Designing a minibinder against a W2 domain-containing protein

The target, a W2 domain-containing protein from Acrobeloides nanus: MDNVAKNVFASFLALPPVEKGLSGFKKLCKEWTLIWTNYYKPPQSQTQMLHAIEERAAEISSFQKIVPNIIHFLFNDVDVLNEDVILDWYDNLPEDSPLKELVKPVIEWLREDSDDEDSDEEDSDKEN

The starting binder, 81 residues long: MSKDTKKRNYELLLYVLTKIALAEGMDDDENEEYVKALKKIAKSILEAAGMSIEEIKEFIKENNPEMAERLIKILEEIKKQ

Predicted complex (target, then binder):
Amino acid sequence: MDNVAKNVFASFLALPPVEKGLSGFKKLCKEWTLIWTNYYKPPQSQTQMLHAIEERAAEISSFQKIVPNIIHFLFNDVDVLNEDVILDWYDNLPEDSPLKELVKPVIEWLREDSDDEDSDEEDSDKEN
Amino acid sequence: MSKDTKKRNYELLLYVLTKIALAEGMDDDENEEYVKALKKIAKSILEAAGMSIEEIKEFIKENNPEMAERLIKILEEIKKQ
């Protein structure tokens, strides 16, 4: 059974800077930049990342509180999580999961941002 | 899965081994737990990906020759555990 992406991200979340909260998580993500773009591009790897987040949130309350911000950061700043993967994961969360209510504002933001985003644009590949 | 996946796992392992080597060079007690956690990640990659140790060693030598001896030593320590 191939759970490498889940196990790697679960171990990443256990690194000491993450215990300091969102700022520690963000700093750690910037130090590991190449892994997100090189390893987690497949949707299956992204789903495993979300499963690792889900499992840790079930065990650690202080981590659960920042899950909405973590998902937002992974989507918006790190650009590792695709919208379709996040939405599918949300739709499959159990109704009694505390994450269902907690992440709902991020899900609504994703759906509205997608509606505002034109599929085609001018400022294309350019900038850098 | 494919050989692209296999190569990505080798690159990930090399990256983690390099971080271990750099962290072990620091004399800071907090690094000891960080190094432990990194070694768990490396071991997880080794076990899940079913990697050939000889292929990994060659990959390390080709991609980070300056640190290869040190990285291979760390790899062998992790495999013993």

The site was a mostly helical surface of the target, spanning V4 to K20 and L28 to Y39, with aliphatic, aromatic and polar side chains. All structures and binding effects described here were computed, not measured. Each round mutated the running best, initially the starting binder, and was compared with it.

Round 1. N9->H and Y15->F changed the binder's first helix, which had no contacts to assign because the starting design lacked a reliable pose. Predicted binding was improved, and the pair became the running best. H9 lay against target V4 and Y39, hydrogen bonding to the latter, while F15 rested on target W32 and I35. Dropping the hydroxyl may have suited that nonpolar patch, though either mutation could have driven the gain.

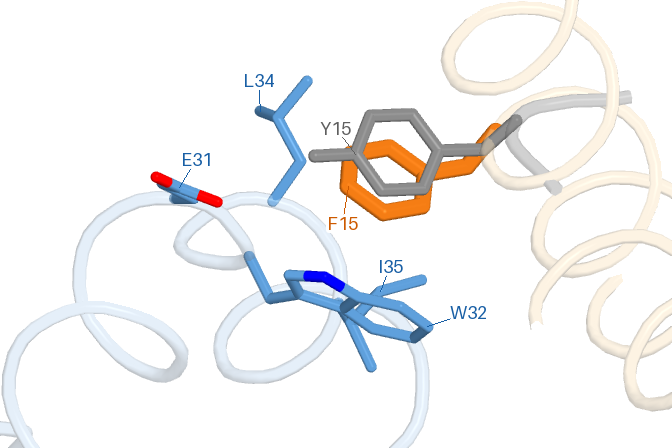
Y15->F near target W32 and I35, with the old side chain gray, the new one orange and target residues blue. The close-ups each come from a single predicted structure, whose polar contacts are dashed; the discussion ignores those that don't recur across predictions.

Round 2. R8->K and V16->P in the first helix accompanied A48->I in the second. R8 had hydrogen bonded to the backbone of target N38 and Y39 and lain against Y39 and P42. V16 had met target W32, and A48 had grazed target V4. The variant ranked far lower, with no dependable pose. Proline disrupts helices, making it a plausible but unproven culprit.

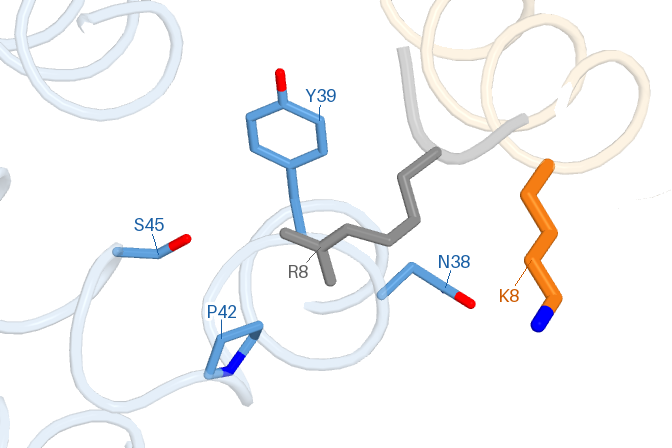
R8->K beside target N38, Y39 and P42.

Round 3. L38->K and A48->L replaced second-helix residues that had leaned on target W32 and brushed target V4, respectively. The calculation strongly disfavored the pair and could not place the binder with confidence. Burying a charge against tryptophan may have been costly, as may the extra bulk at 48.

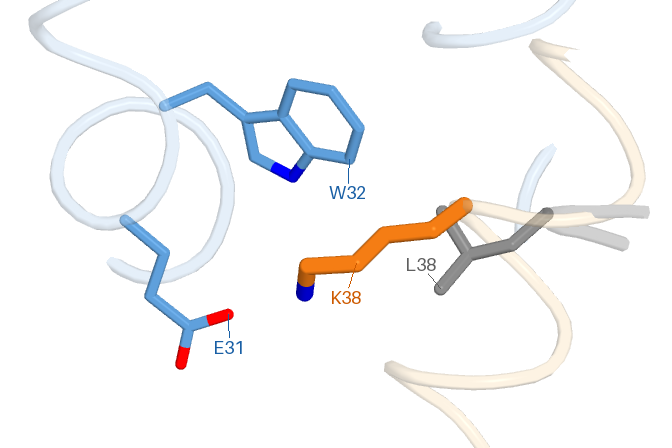
L38->K beside target E31 and W32.

Round 4. F15->H altered the ring on target W32 and I35, and I45->F enlarged a second-helix residue touching target V8. This design came out far behind in the prediction, its pose uncertain. Histidine might have been too polar for its patch, or phenylalanine too large for its space.

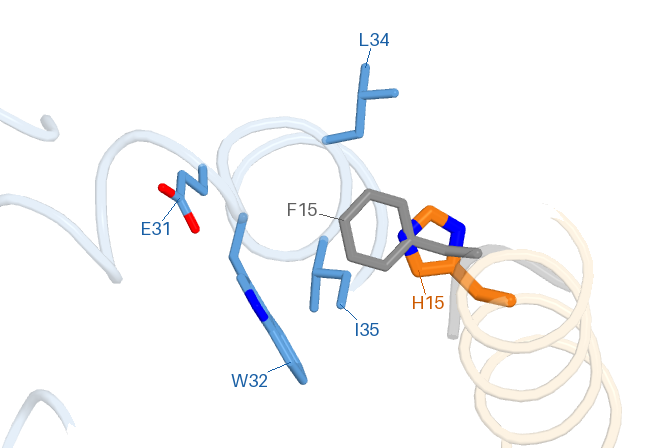
F15->H near target W32 and I35.

Round 5. E30->D and Y34->L changed the second helix, where E30 had just reached target K20 and Y34 had rested on target L15. Predicted binding was reduced, and no reliable pose emerged. Losing the broad aromatic face seemed likelier to matter than shortening a peripheral acid, but neither was tested alone.

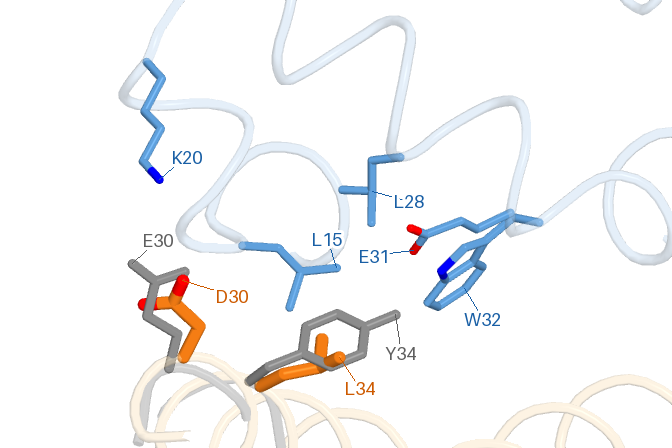
Y34->L and E30->D overlaid on the earlier design's pose, near target L15, K20 and W32.

Round 6. H9->Y and E33->L replaced the histidine touching target V4 and hydrogen bonding to target Y39, and a glutamate skimming target P16. The variant ranked lower and had no trustworthy placement. Tyrosine may have been too long to reproduce the histidine's hydrogen bond.

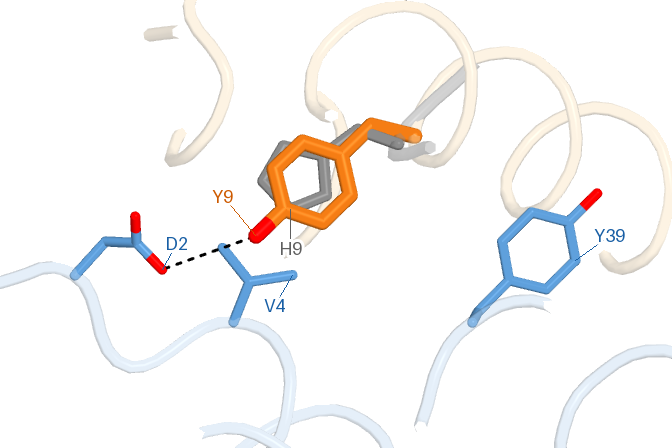
H9->Y beside target V4 and Y39.

Round 7. F15->Y restored a hydroxyl beside target W32 and I35, while Y34->F removed one from the ring on target L15. The exchange was predicted to be highly damaging and left the pose unresolved. Like the starting design, this variant had Y15, consistent with a preference there for a wholly nonpolar ring, though Y34->F may have contributed.

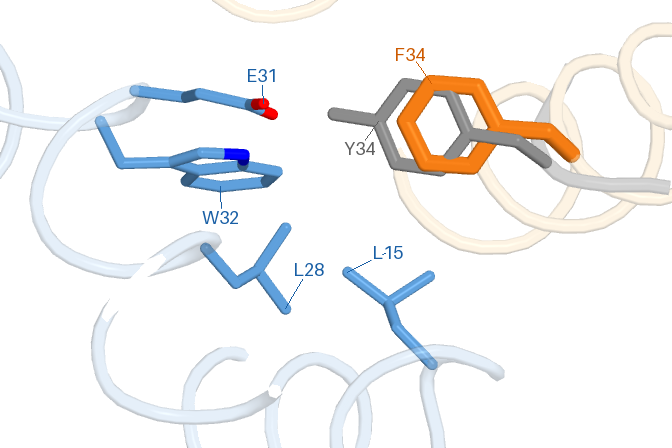
Y34->F overlaid on the earlier design's pose, near target L15 and W32.

Round 8. I45->R alone replaced the isoleucine lying against target V8. Predicted binding fell sharply, and the binder no longer docked convincingly. A long, charged side chain probably fitted poorly where a compact hydrophobic one had met valine.

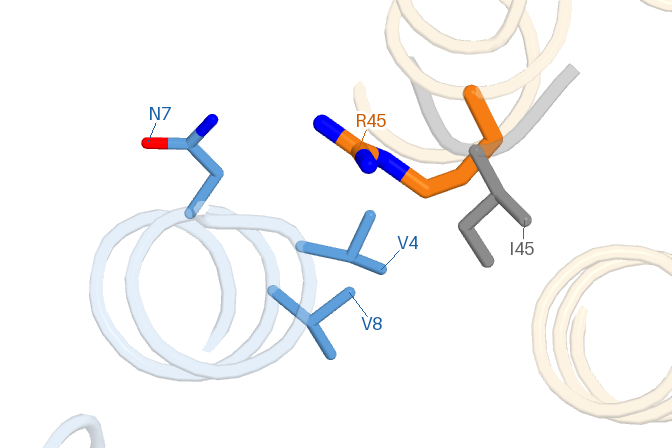
I45->R near target V4, N7 and V8.

Round 9. L12->S, S44->V and I53->M touched each of the first three helices. L12 had contacted target V8, I35 and Y39, whereas S44 and I53 had no lasting target contacts. The trio ranked far higher and became the running best. S12 hydrogen bonded to target N38 and touched Y39, V44 settled on target V4, N7 and V8, and M53 stayed off the interface. Binder R8, K19 and I41 gained packing against target N38, W32 and F12, respectively, while R8 let go of target Y39 and H9 of target V4. A smaller residue at 12 and a more hydrophobic one at 44 may together have reseated the helices.

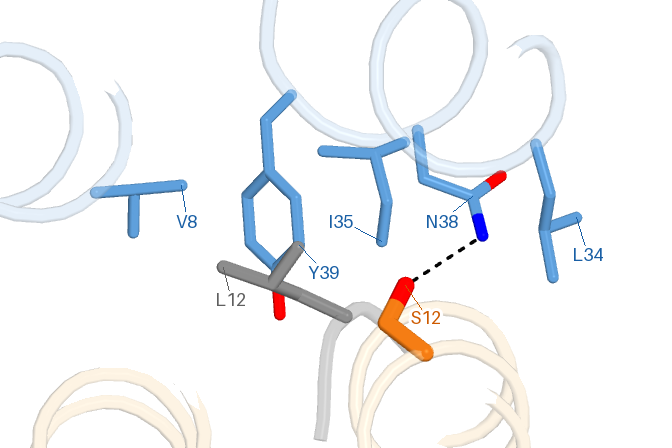
L12->S near target I35, N38 and Y39.

Round 10. H9->I, K40->S and V44->I replaced a hydrogen-bond partner of target Y39, a lysine grazing target S11, and the valine on target V4, N7 and V8. The combination was heavily disfavored by the calculation, with no credible pose. Isoleucine could not make the histidine's side-chain hydrogen bond, and it may also have crowded position 44.

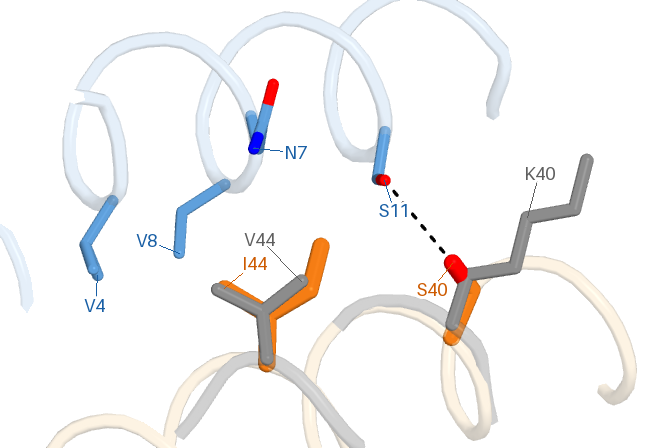
V44->I and K40->S near target V4, N7, V8 and S11.

Round 11. K40->Q and I41->S changed neighbors in the second helix. K40 had only brushed target S11, but I41 had nestled against target S11, F12 and W32. The pair came out behind in the prediction. Q40 still brushed target S11 and S41 hydrogen bonded to it, but the packing at 41 vanished, as did binder K19's contact with target W32. The hydrogen bond apparently did not repay the lost hydrophobic contact.

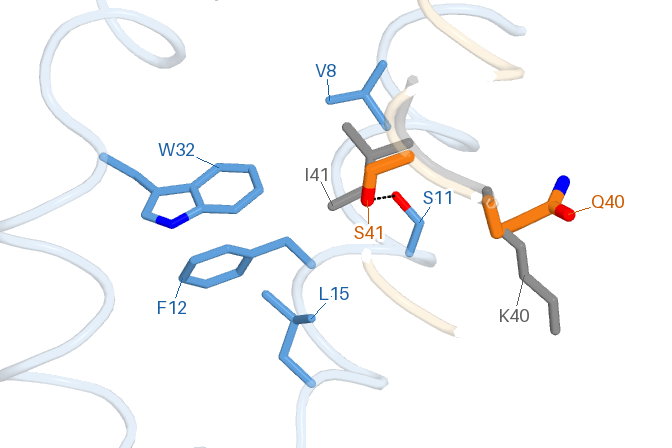
I41->S and K40->Q near target S11, F12 and W32.

Round 12. I41->L exchanged the side chain against target S11, F12 and W32 for its isomer. Predicted binding was greatly improved, and this became the running best. L41 touched the same residues, so the contacts alone did not explain the gain. Leucine branches farther from the backbone and favors helices more, and either property could have helped.

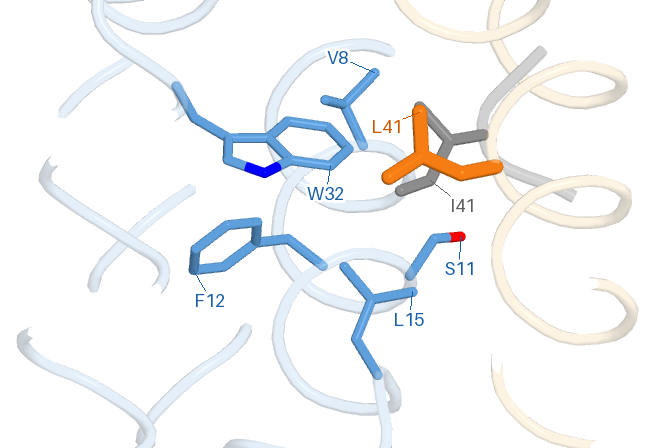
I41->L near target S11, F12 and W32.

Round 13. E47->D shortened a second-helix acid that had no persistent target contact. It was predicted to be tolerated, ranking about level, and the running best kept E47. D47 also made no lasting contact, which probably explained the indifference.

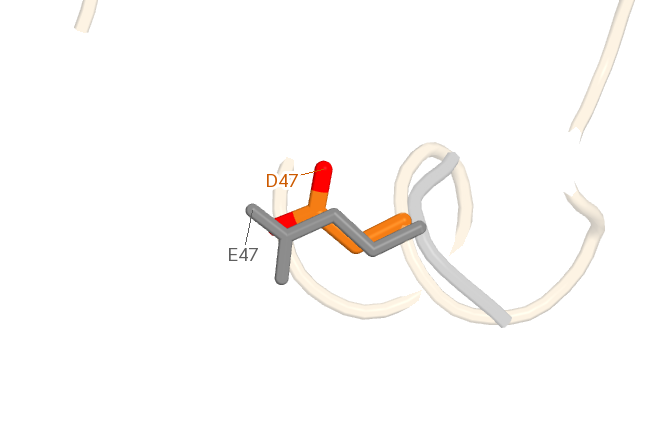
E47->D, with no target residue close enough to draw.

Round 14. R8->K, K19->Q and L41->I were combined. R8 had touched target N38 and made a backbone hydrogen bond with it, K19 had lain on target W32, and L41 had met target S11, F12 and W32. The variant ranked far lower. K8 and I41 kept their predecessors' contacts, and binder V44 regained target V4, but Q19 lost W32. Undoing round 12 was probably costly, perhaps compounded by the loss at 19.

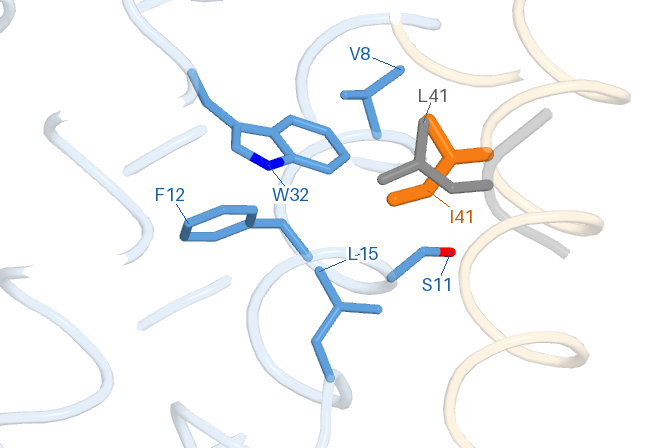
L41->I near target S11, F12 and W32.

Round 15. E11->K, V44->A and I45->R were made together. E11 had skimmed target L34 and N38, V44 had sat on target N7 and V8, and I45 now only grazed target V8 and Y39. Predicted binding was greatly reduced, and the pose became unreliable. Arginine at 45 had already been disfavored alone, and alanine probably offered too little surface at 44.

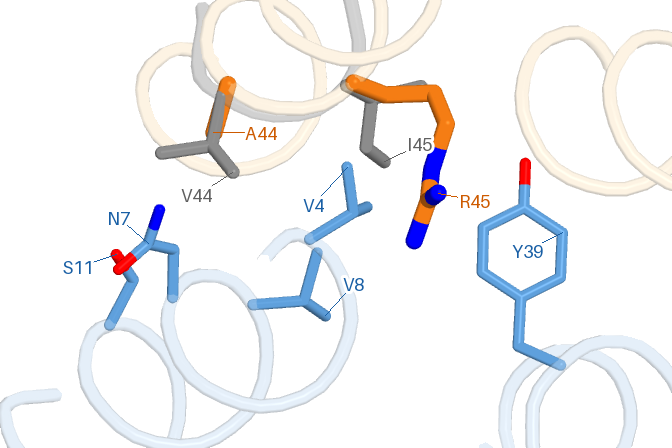
I45->R and V44->A near target N7, V8 and Y39.

Round 16. R8->K, E11->H and F15->I all fell in the first helix. R8 had engaged target N38, E11 had lightly touched target L34 and N38, and F15 had covered target W32, L34 and I35. The calculation placed the variant far behind, without a settled pose. Isoleucine may have been unable to match the flat ring's reach, although its effect was not isolated.

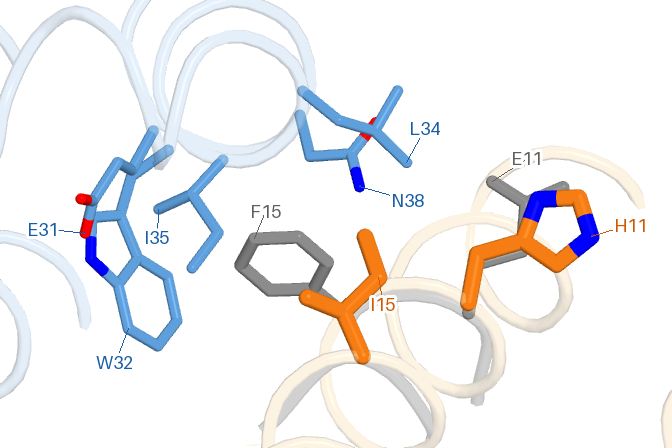
F15->I and E11->H near target W32, L34, I35 and N38.

Round 17. L38->F enlarged the residue lying against target L15 and W32. This single mutation was predicted to be very damaging. F38 kept both partners, but binder Y34 lost its hold on target L15, suggesting that the bigger ring displaced its neighbor.

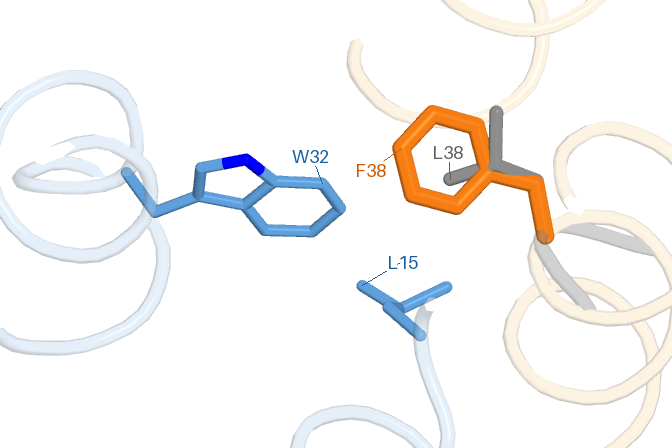
L38->F beside target L15 and W32.

Round 18. L38->F, V44->M and A48->V added bulk along the second helix. L38 had touched target L15 and W32, V44 target N7 and V8, and A48 target V4. The design ranked far lower and yielded no clear pose. L38->F alone had incurred a large penalty, so the other mutations could not be judged separately.

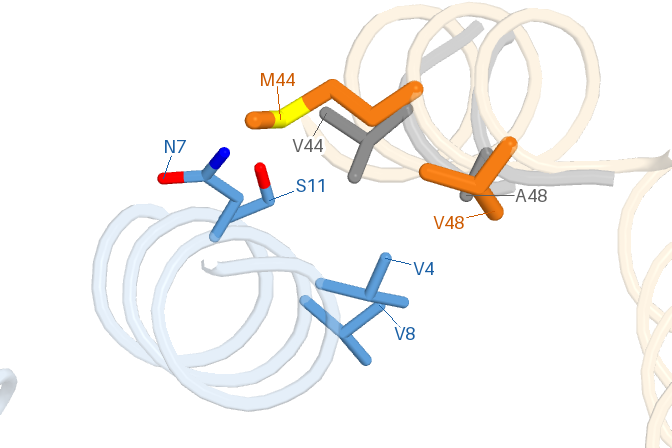
V44->M and A48->V overlaid on the earlier design's pose, near target V4, N7 and V8.

The best design overall came from round 12 and carried N9->H, L12->S, Y15->F, I41->L, S44->V and I53->M. It ranked far above the start, with a confidently predicted interface.

Final sequence: MSKDTKKRHYESLLFVLTKIALAEGMDDDENEEYVKALKKLAKVILEAAGMSMEEIKEFIKENNPEMAERLIKILEEIKKQ

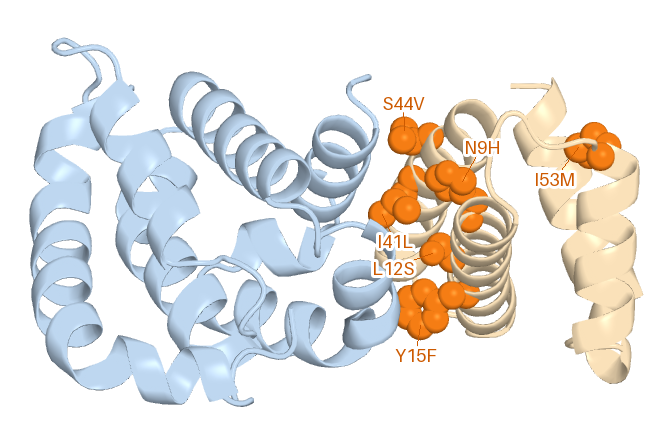
The final complex, with the target pale blue, the binder pale orange and side chains that differ from the start as orange spheres.

The predictions favored a closely fitted hydrophobic core around target W32, contacted by binder F15, V16, K19, L38 and L41. Leucine had the clearest support, beating isoleucine at 41 and phenylalanine at 38 in single mutations. Binder Y34, A37 and L38 covered target L15, with Y34 extending to target P16 and P17. Binder E33 lay near the like-charged target E19, but no round isolated whether that mattered.

Toward target N38 and Y39, the favored design offered hydrogen bonding through binder R8, H9 and S12. Along target V4, N7 and V8, it placed compact nonpolar residues, V44 and A48. These preferences, like that for a nonpolar aromatic ring at 15, rested on combined mutations and were less certain.

The calculations argued most directly against arginine at 45, added bulk at 38 and isoleucine at 41. More tentatively, they disfavored polar or charged replacements at 15, 38 and 41, larger residues at 44 and 48, and proline within the first helix.